Researcher: The target is a snake toxin/toxin-like domain-containing protein from the common carp, Cyprinus carpio, possibly just one domain of it, and the binder is a nanobody.

Target sequence: MGTLSNLLFLLLTVHSVNALKCYVCGSATTNQECNKSEQDCQAPLDTCMTTVGTLGGFTAISKTCSNSKLCTSAAAIASVDNNGNGVQVIIK

Starting nanobody: QVQLQESGGGLVQAGGSLRLSCAASGNFLSNLLVGWYRQAPGKEREFVAGILKSNTKYADSVKGRFTISRDNAKNTVYLQMNSLKPEDTAVYYCAAIDVVRRTYYWGQGTQVTVSS

Predicted structure:
């Protein structure tokens, strides 16, 4: 783990010790509001997914337990227009 | 699937007021980031106001004149427009984001015309 990308990967692997724990919120305007509740993820869920939606710079955030296949496909089809409106998926 | 229906547009004299409504079916608006956009002829669509739960945001051009609100019992978001000016003339669109389902919705628009 000698690079910045390995540091990010290390943080994700540390988070998954024993059962993976993820924040779970339906929708919130800030990470502080969204990060109030954690769950142990039920197998085979192995990934924390964050979804961010934006309208005119106004932001909504959702977090949940997920799996890497769903997160990758959701990130691939998510889009943001030239004005920054849309939906993004962040895998953690 | 969410469907959005705007209403309340029309012709109004400068200085007048209108209230736009955005009613939803297929999901509760209380779970969504909801916003109003407007597009005047020959211009790009611009953000007007947005609401998520109790949090609101306004474009600078409408602050103090427009108020966004939500009635969860009617599953409706309102845009109260006061002190209307001719430059507020546009088609007003309701938009919503469902961050849980990762989907984005637009209404069909409602015309607002402010005469001098």

Where is the site?

Modeller: It lies mainly on the target's strands, around T51 to S62 and N85 to V89, with loop residues such as S27 and helical ones such as E33 and A74 nearby. Numbering is sequential along each chain, without an antibody scheme. All structures here, and all gains, losses and ties, are computed rather than measured. Each mutant is compared with the parent, the best design so far, and its mutations are kept only if it ranks better.

Researcher: Take N55G with R102D. The binder's N55, in CDR2, touches target T29 and F58, while R102, in CDR3, lies against target M49, T51, A74 and V87.

Modeller: The mutant ranks far worse, with no reliable binding pose. A short, charged aspartate probably suits that largely nonpolar patch poorly, though the glycine may contribute.

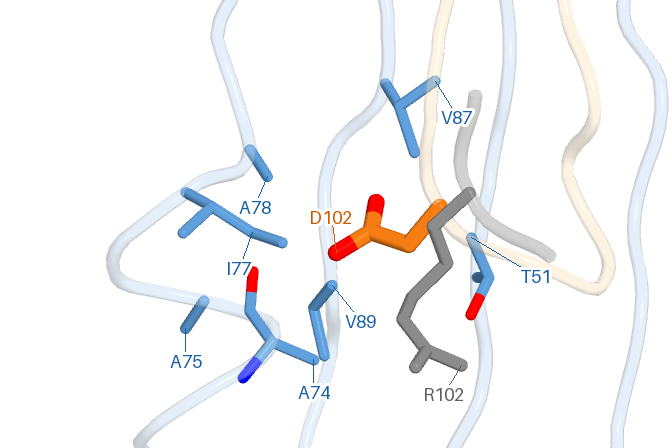
R102D near target T51, A74 and V87, with the old side chain gray, the new one orange and target residues blue. These views use one predicted model apiece and draw its polar contacts as dashes; the text counts only contacts that most of the models share.

Researcher: What about G50F with V100M? G50, in CDR2, grazes target F58, and V100, in CDR3, rests on target G26.

Modeller: This pair is computed to be strongly unfavorable, and the complex cannot be confidently placed. Either larger side chain might crowd the interface.

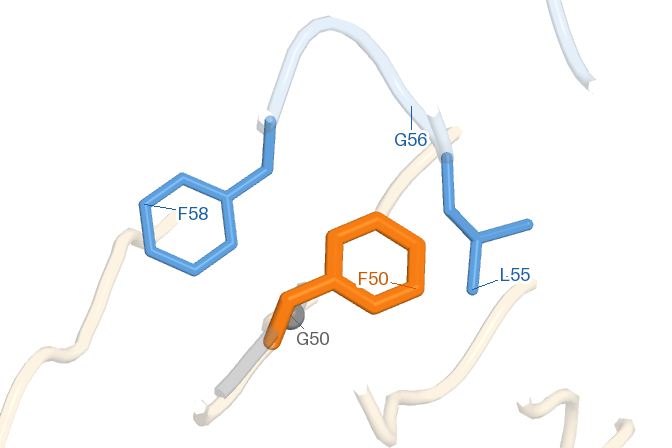
G50F beside target L55, G56 and F58.

Researcher: And V100A with Y104F? V100 meets target G26, and Y104, also in CDR3, meets target G86.

Modeller: It ranks better and becomes the parent. A100 only brushes target G26 and S62, while F104 lies against target L55 and N85. Binder V99 gains target T51, V52 and I61, although binder K53 loses its salt bridge to target E33. Trimming these side chains may let CDR3 settle closer to the strands.

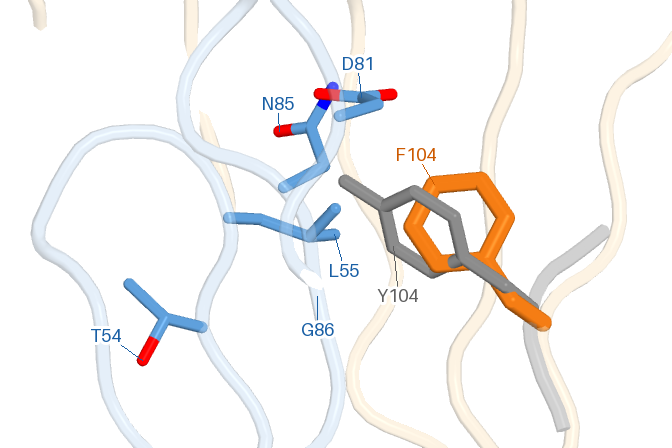
Y104F near target L55, N85 and G86.

Researcher: How about N55F with K57F in CDR2? N55 touches target T29 and F58. K57 contacts target G57 and F58, hydrogen bonding to the G57 backbone.

Modeller: Together they are strongly unfavorable in the calculation. Both rings reach target F58, but the hydrogen bond and the T29 and G57 contacts go. Rings apparently cannot replace those interactions, even with binder K53's salt bridge restored.

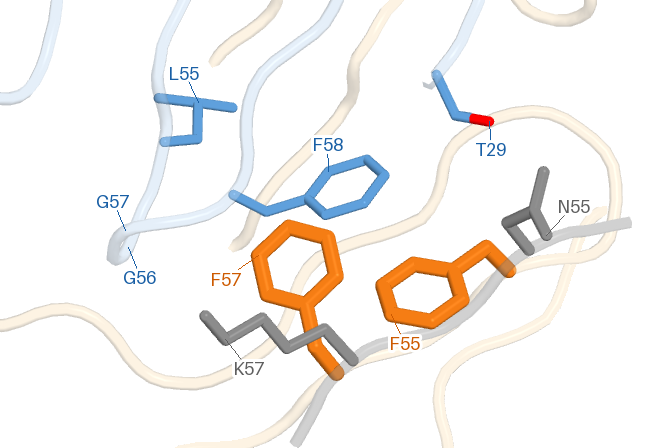
K57F and N55F near target T29, G57 and F58.

Researcher: Consider A100T with R102L. A100 skims target G26 and S62, and R102 covers target T51, A74 and V87.

Modeller: That ranks worse. T100 adds nothing, while L102 keeps arginine's partners and adds target V89. However, binder V99 loses target S27, V52 and I61, suggesting a less suitable CDR3 position.

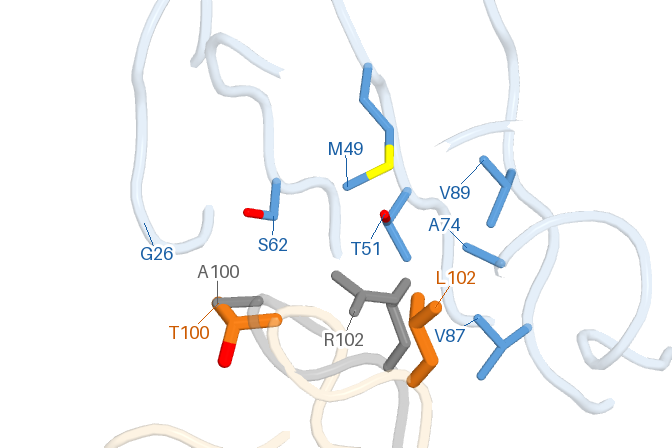
R102L and A100T near target G26, T51, S62 and V87.

Researcher: What of L52F with T56F in CDR2? L52 lies against target T29, F58 and A60, while T56 grazes F58.

Modeller: The ranking is about the same, so the parent stays. F52 trades target F58 for S27 and A28, and F56 remains peripheral. Some neighboring contacts disappear, perhaps offsetting the gains.

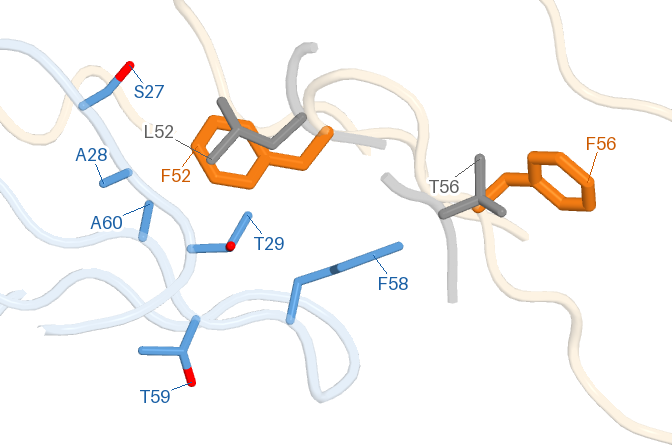
L52F and T56F near target S27, A28, T29 and F58.

Researcher: And I97V with A100K? I97, in CDR3, sits against target G53, T54 and L55. A100 brushes target G26 and S62.

Modeller: The combination is computed to be unfavorable. V97 retains only target L55, and K100 finds no new partner. Valine is probably too short to span this stretch of strand.

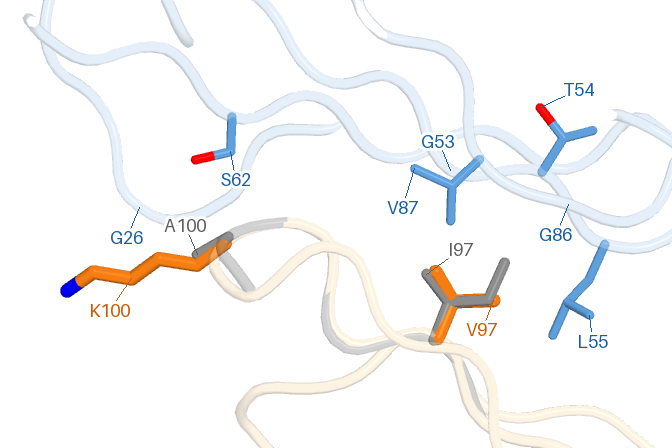
I97V and A100K near target G26, G53, T54 and L55.

Researcher: Take L33I with I51V. L33, in CDR1, contacts target T54, L55, F58, T59 and A60. I51, in CDR2, skims F58.

Modeller: The computed effect is neutral, so neither is kept. Both residues retain their partners, as conservative swaps often do. Elsewhere gains and losses seem to balance: binder N31's backbone hydrogen bonds to target S27, for instance, while binder F47 leaves target L55.

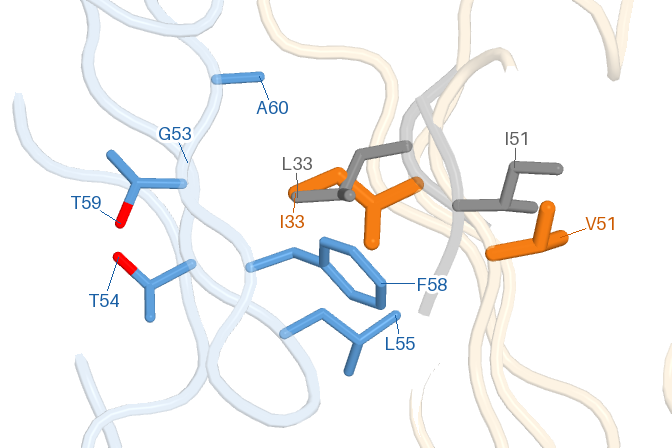
L33I and I51V near target T54, L55, F58 and A60.

Researcher: What about N55M with I97L? N55 touches target T29 and F58, and I97 touches target G53, T54 and L55.

Modeller: This mutant ranks level with the parent. M55 keeps only target F58, and L97 loses target L55. Binder F104 gains target V87 and binder K53's salt bridge returns, which may compensate.

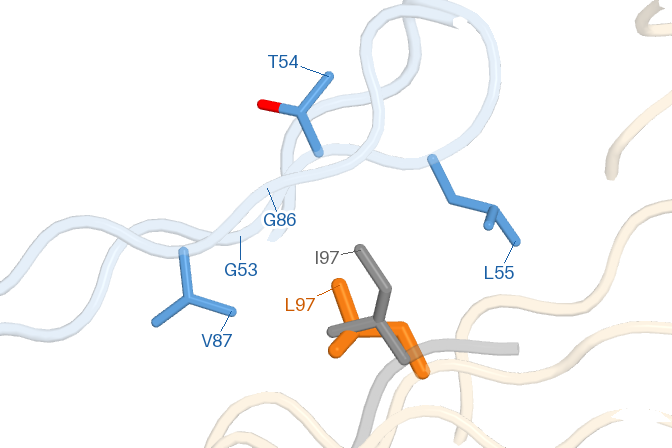
I97L near target G53, T54 and L55.

Researcher: How does I51L with R102N fare? I51 grazes target F58, while R102 lies along target T51, A74 and V87.

Modeller: It ranks much worse. L51 remains marginal. N102 keeps target T51 and hydrogen bonds to the A74 backbone, but loses V87. That bond probably cannot replace the coverage of arginine's long chain.

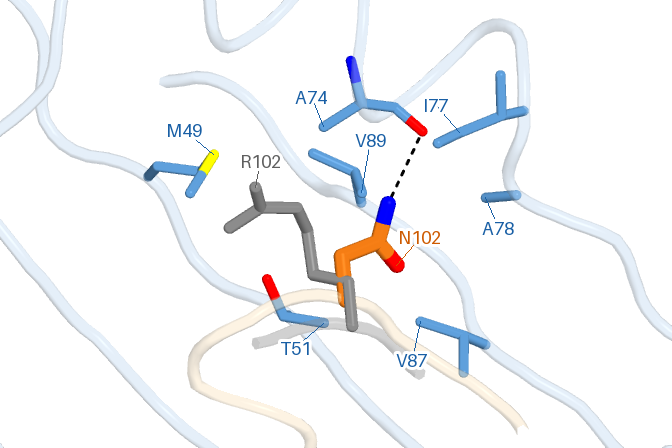
R102N near target T51, A74 and V87.

Researcher: And L33I with T103S? L33 contacts target T54, L55, F58, T59 and A60. T103, in CDR3, has no lasting target contact.

Modeller: The pair is computed to be favorable, and both pass into the new parent. I33 keeps the same partners, and S103 brushes target V87. Binder I97 gains target G86 and V87, and binder K53 regains its salt bridge, though a few other contacts go. Since L33I was neutral alongside I51V, serine may help CDR3 settle, but its effect is not isolated.

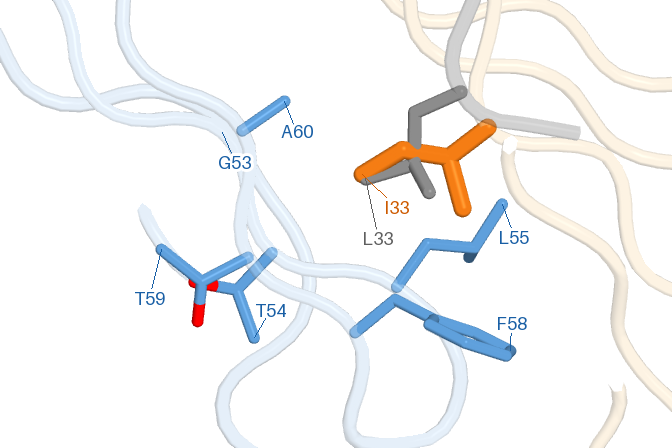
L33I near target T54, L55, F58 and A60.

Researcher: Consider T56G with R102K. T56 skims target F58, and R102 now contacts target M49, T51, V87 and V89.

Modeller: A large drop in rank follows. G56 stays peripheral. K102 touches target M49, T51 and A74 but misses both valines, and binder I97 also loses target V87. Positive charge alone seems insufficient, so arginine's reach and flat tip may matter, though glycine could also loosen CDR2.

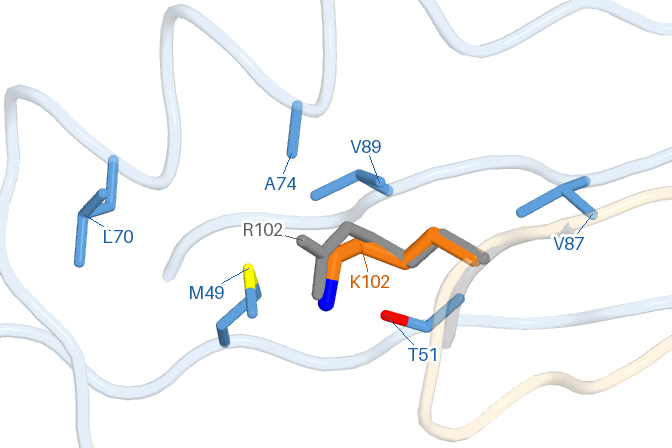
R102K near target M49, T51, V87 and V89.

Researcher: What about N31G with I33R in CDR1? N31 grazes target S27, and I33 lies against target T54, L55 and F58 through A60.

Modeller: That is computed to be highly unfavorable, leaving no dependable pose. Pushing a long, charged side chain into this largely nonpolar contact is a plausible cause.

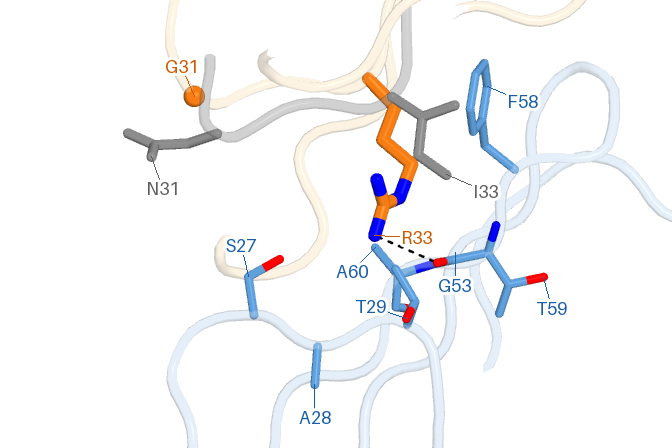
I33R and N31G near target S27, F58 and A60.

Researcher: And I33L with A100H? I33 has those same partners, and A100 brushes target G26 and S62.

Modeller: The mutant ranks worse. L33 loses target T59, and H100 gains nothing, although binder Y37 and L52 each recover a contact. The result fits a preference for isoleucine at 33, a small residue at 100, or both.

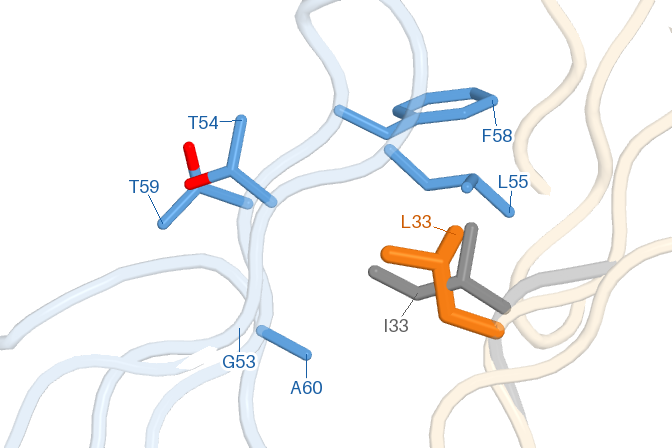
I33L near target T54, F58, T59 and A60.

Researcher: Take K57Y with I97V. K57 touches target G57 and F58, while I97 spans target G53, T54, L55, G86 and V87.

Modeller: These are computed to be unfavorable together. Y57 keeps only target F58, and V97 only target G53 and L55. Valine again seems too short, here giving up the neighboring strand.

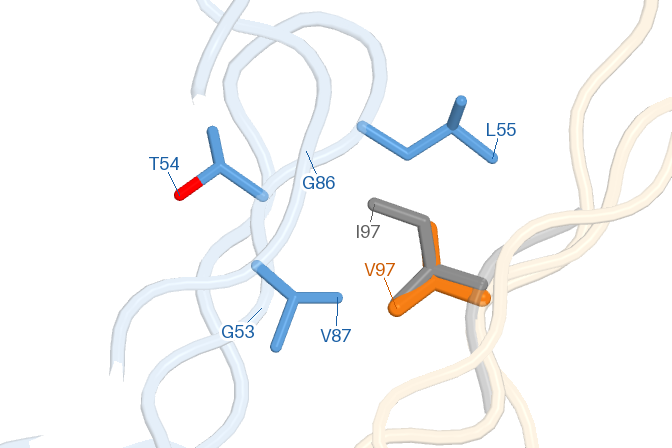
I97V near target G53, L55, G86 and V87.

Researcher: How about N31L with G50L? N31 lightly contacts target S27, and G50 lightly contacts target F58.

Modeller: It ranks far worse, and no trustworthy pose emerges. Leucine, like phenylalanine, may overfill the space at 50, though N31L could share responsibility.

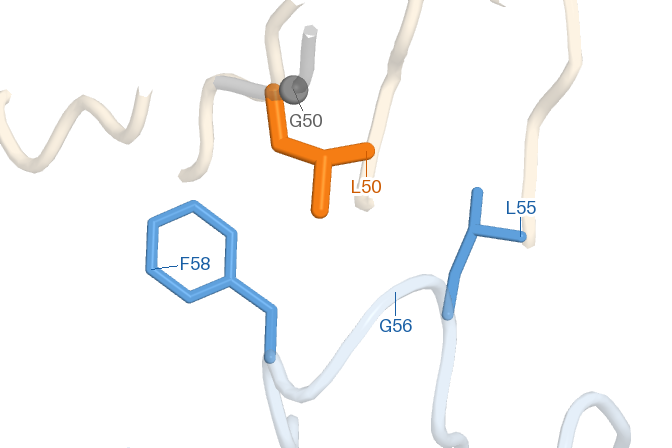
G50L beside target L55, G56 and F58.

Researcher: And K53S with N55S in CDR2? K53 hydrogen bonds to the target's S27 backbone and forms the salt bridge with target E33. N55 touches target F58.

Modeller: The rank is essentially unchanged, and the parent stands. S53 loses steady contact, while S55 still meets target F58. The lysine's interactions appear dispensable, perhaps because water competes for them.

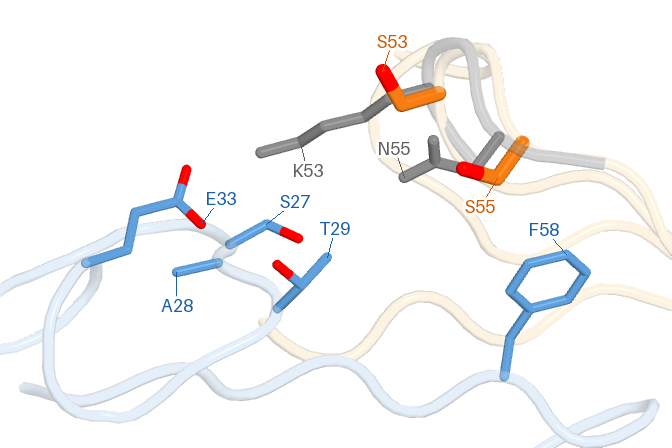
K53S and N55S near target S27, E33 and F58.

Researcher: What of G50I with V99N? G50 grazes target F58. V99 nestles among target S27, T51, V52, A60, I61 and S62.

Modeller: The computed effect is strongly unfavorable, with the pose left uncertain. Isoleucine may be too bulky at 50, and a polar amide may be poorly satisfied in valine's place. Either could explain it.

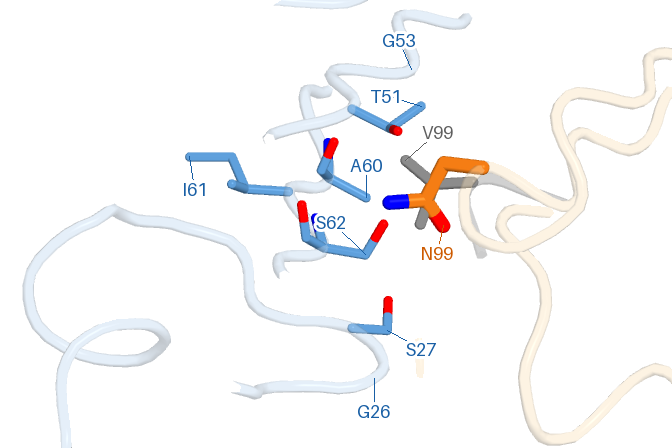
V99N among target S27, T51, A60 and S62.

Researcher: And G50T with N55D? G50 grazes target F58, and N55 rests against it.

Modeller: This mutant ranks better, and both mutations are kept. T50 contacts target L55, G56 and F58 and hydrogen bonds to the G56 backbone, while D55 simply retains F58. Threonine seems small enough to fit where larger hydrophobic residues may not, and it brings a hydroxyl, although D55 could contribute too.

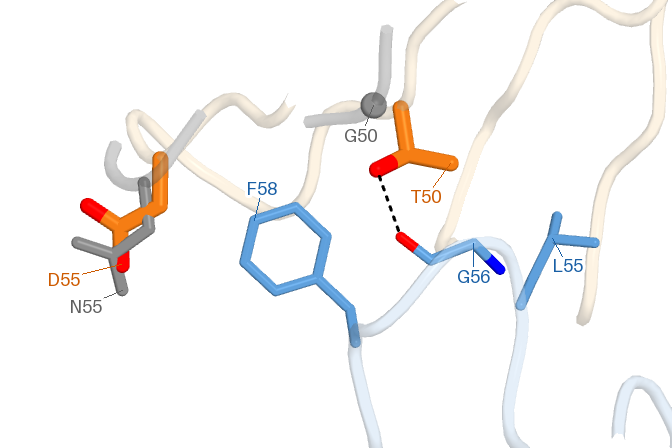
G50T and N55D near target L55, G56 and F58.

Researcher: Which design ranks best overall?

Modeller: That one, carrying L33I, G50T, N55D, V100A, T103S and Y104F. It ranks far better than the start and has a confidently predicted interface, though real binding is unknown.

Final sequence: QVQLQESGGGLVQAGGSLRLSCAASGNFLSNLIVGWYRQAPGKEREFVATILKSDTKYADSVKGRFTISRDNAKNTVYLQMNSLKPEDTAVYYCAAIDVARRSFYWGQGTQVTVSS

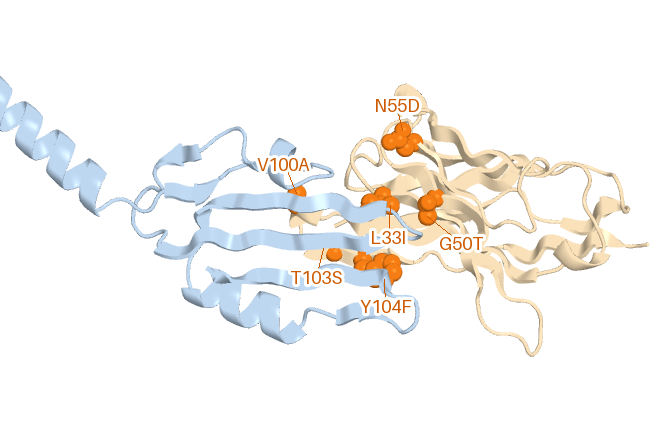
The whole final complex, with the target pale blue, the binder pale orange and side chains that differ from the start as orange spheres.

Researcher: So what does this target want from a binder?

Modeller: The predictions favor compact, mostly nonpolar side chains against its strands, though paired mutations leave individual credit uncertain. Binder I33 covers target T54, L55 and F58 through A60. I97 bridges target L55 and V87, V99 fits between target T51 and S62, and F104 lies over target L55, N85 and G86. The target's G56 backbone offers hydrogen bonds to binder T50 and framework Y37. Binder position 102 favors arginine, extended across target M49, T51 and V89, and position 100 favors a small alanine. Binder 52, 53 and 55 appear more tolerant.

The predictions argue against large hydrophobic residues at binder 50, arginine at 33, valine at 97, asparagine at 99, more bulk at 100, aromatic rings at 57, and aspartate, asparagine, leucine or lysine in place of R102.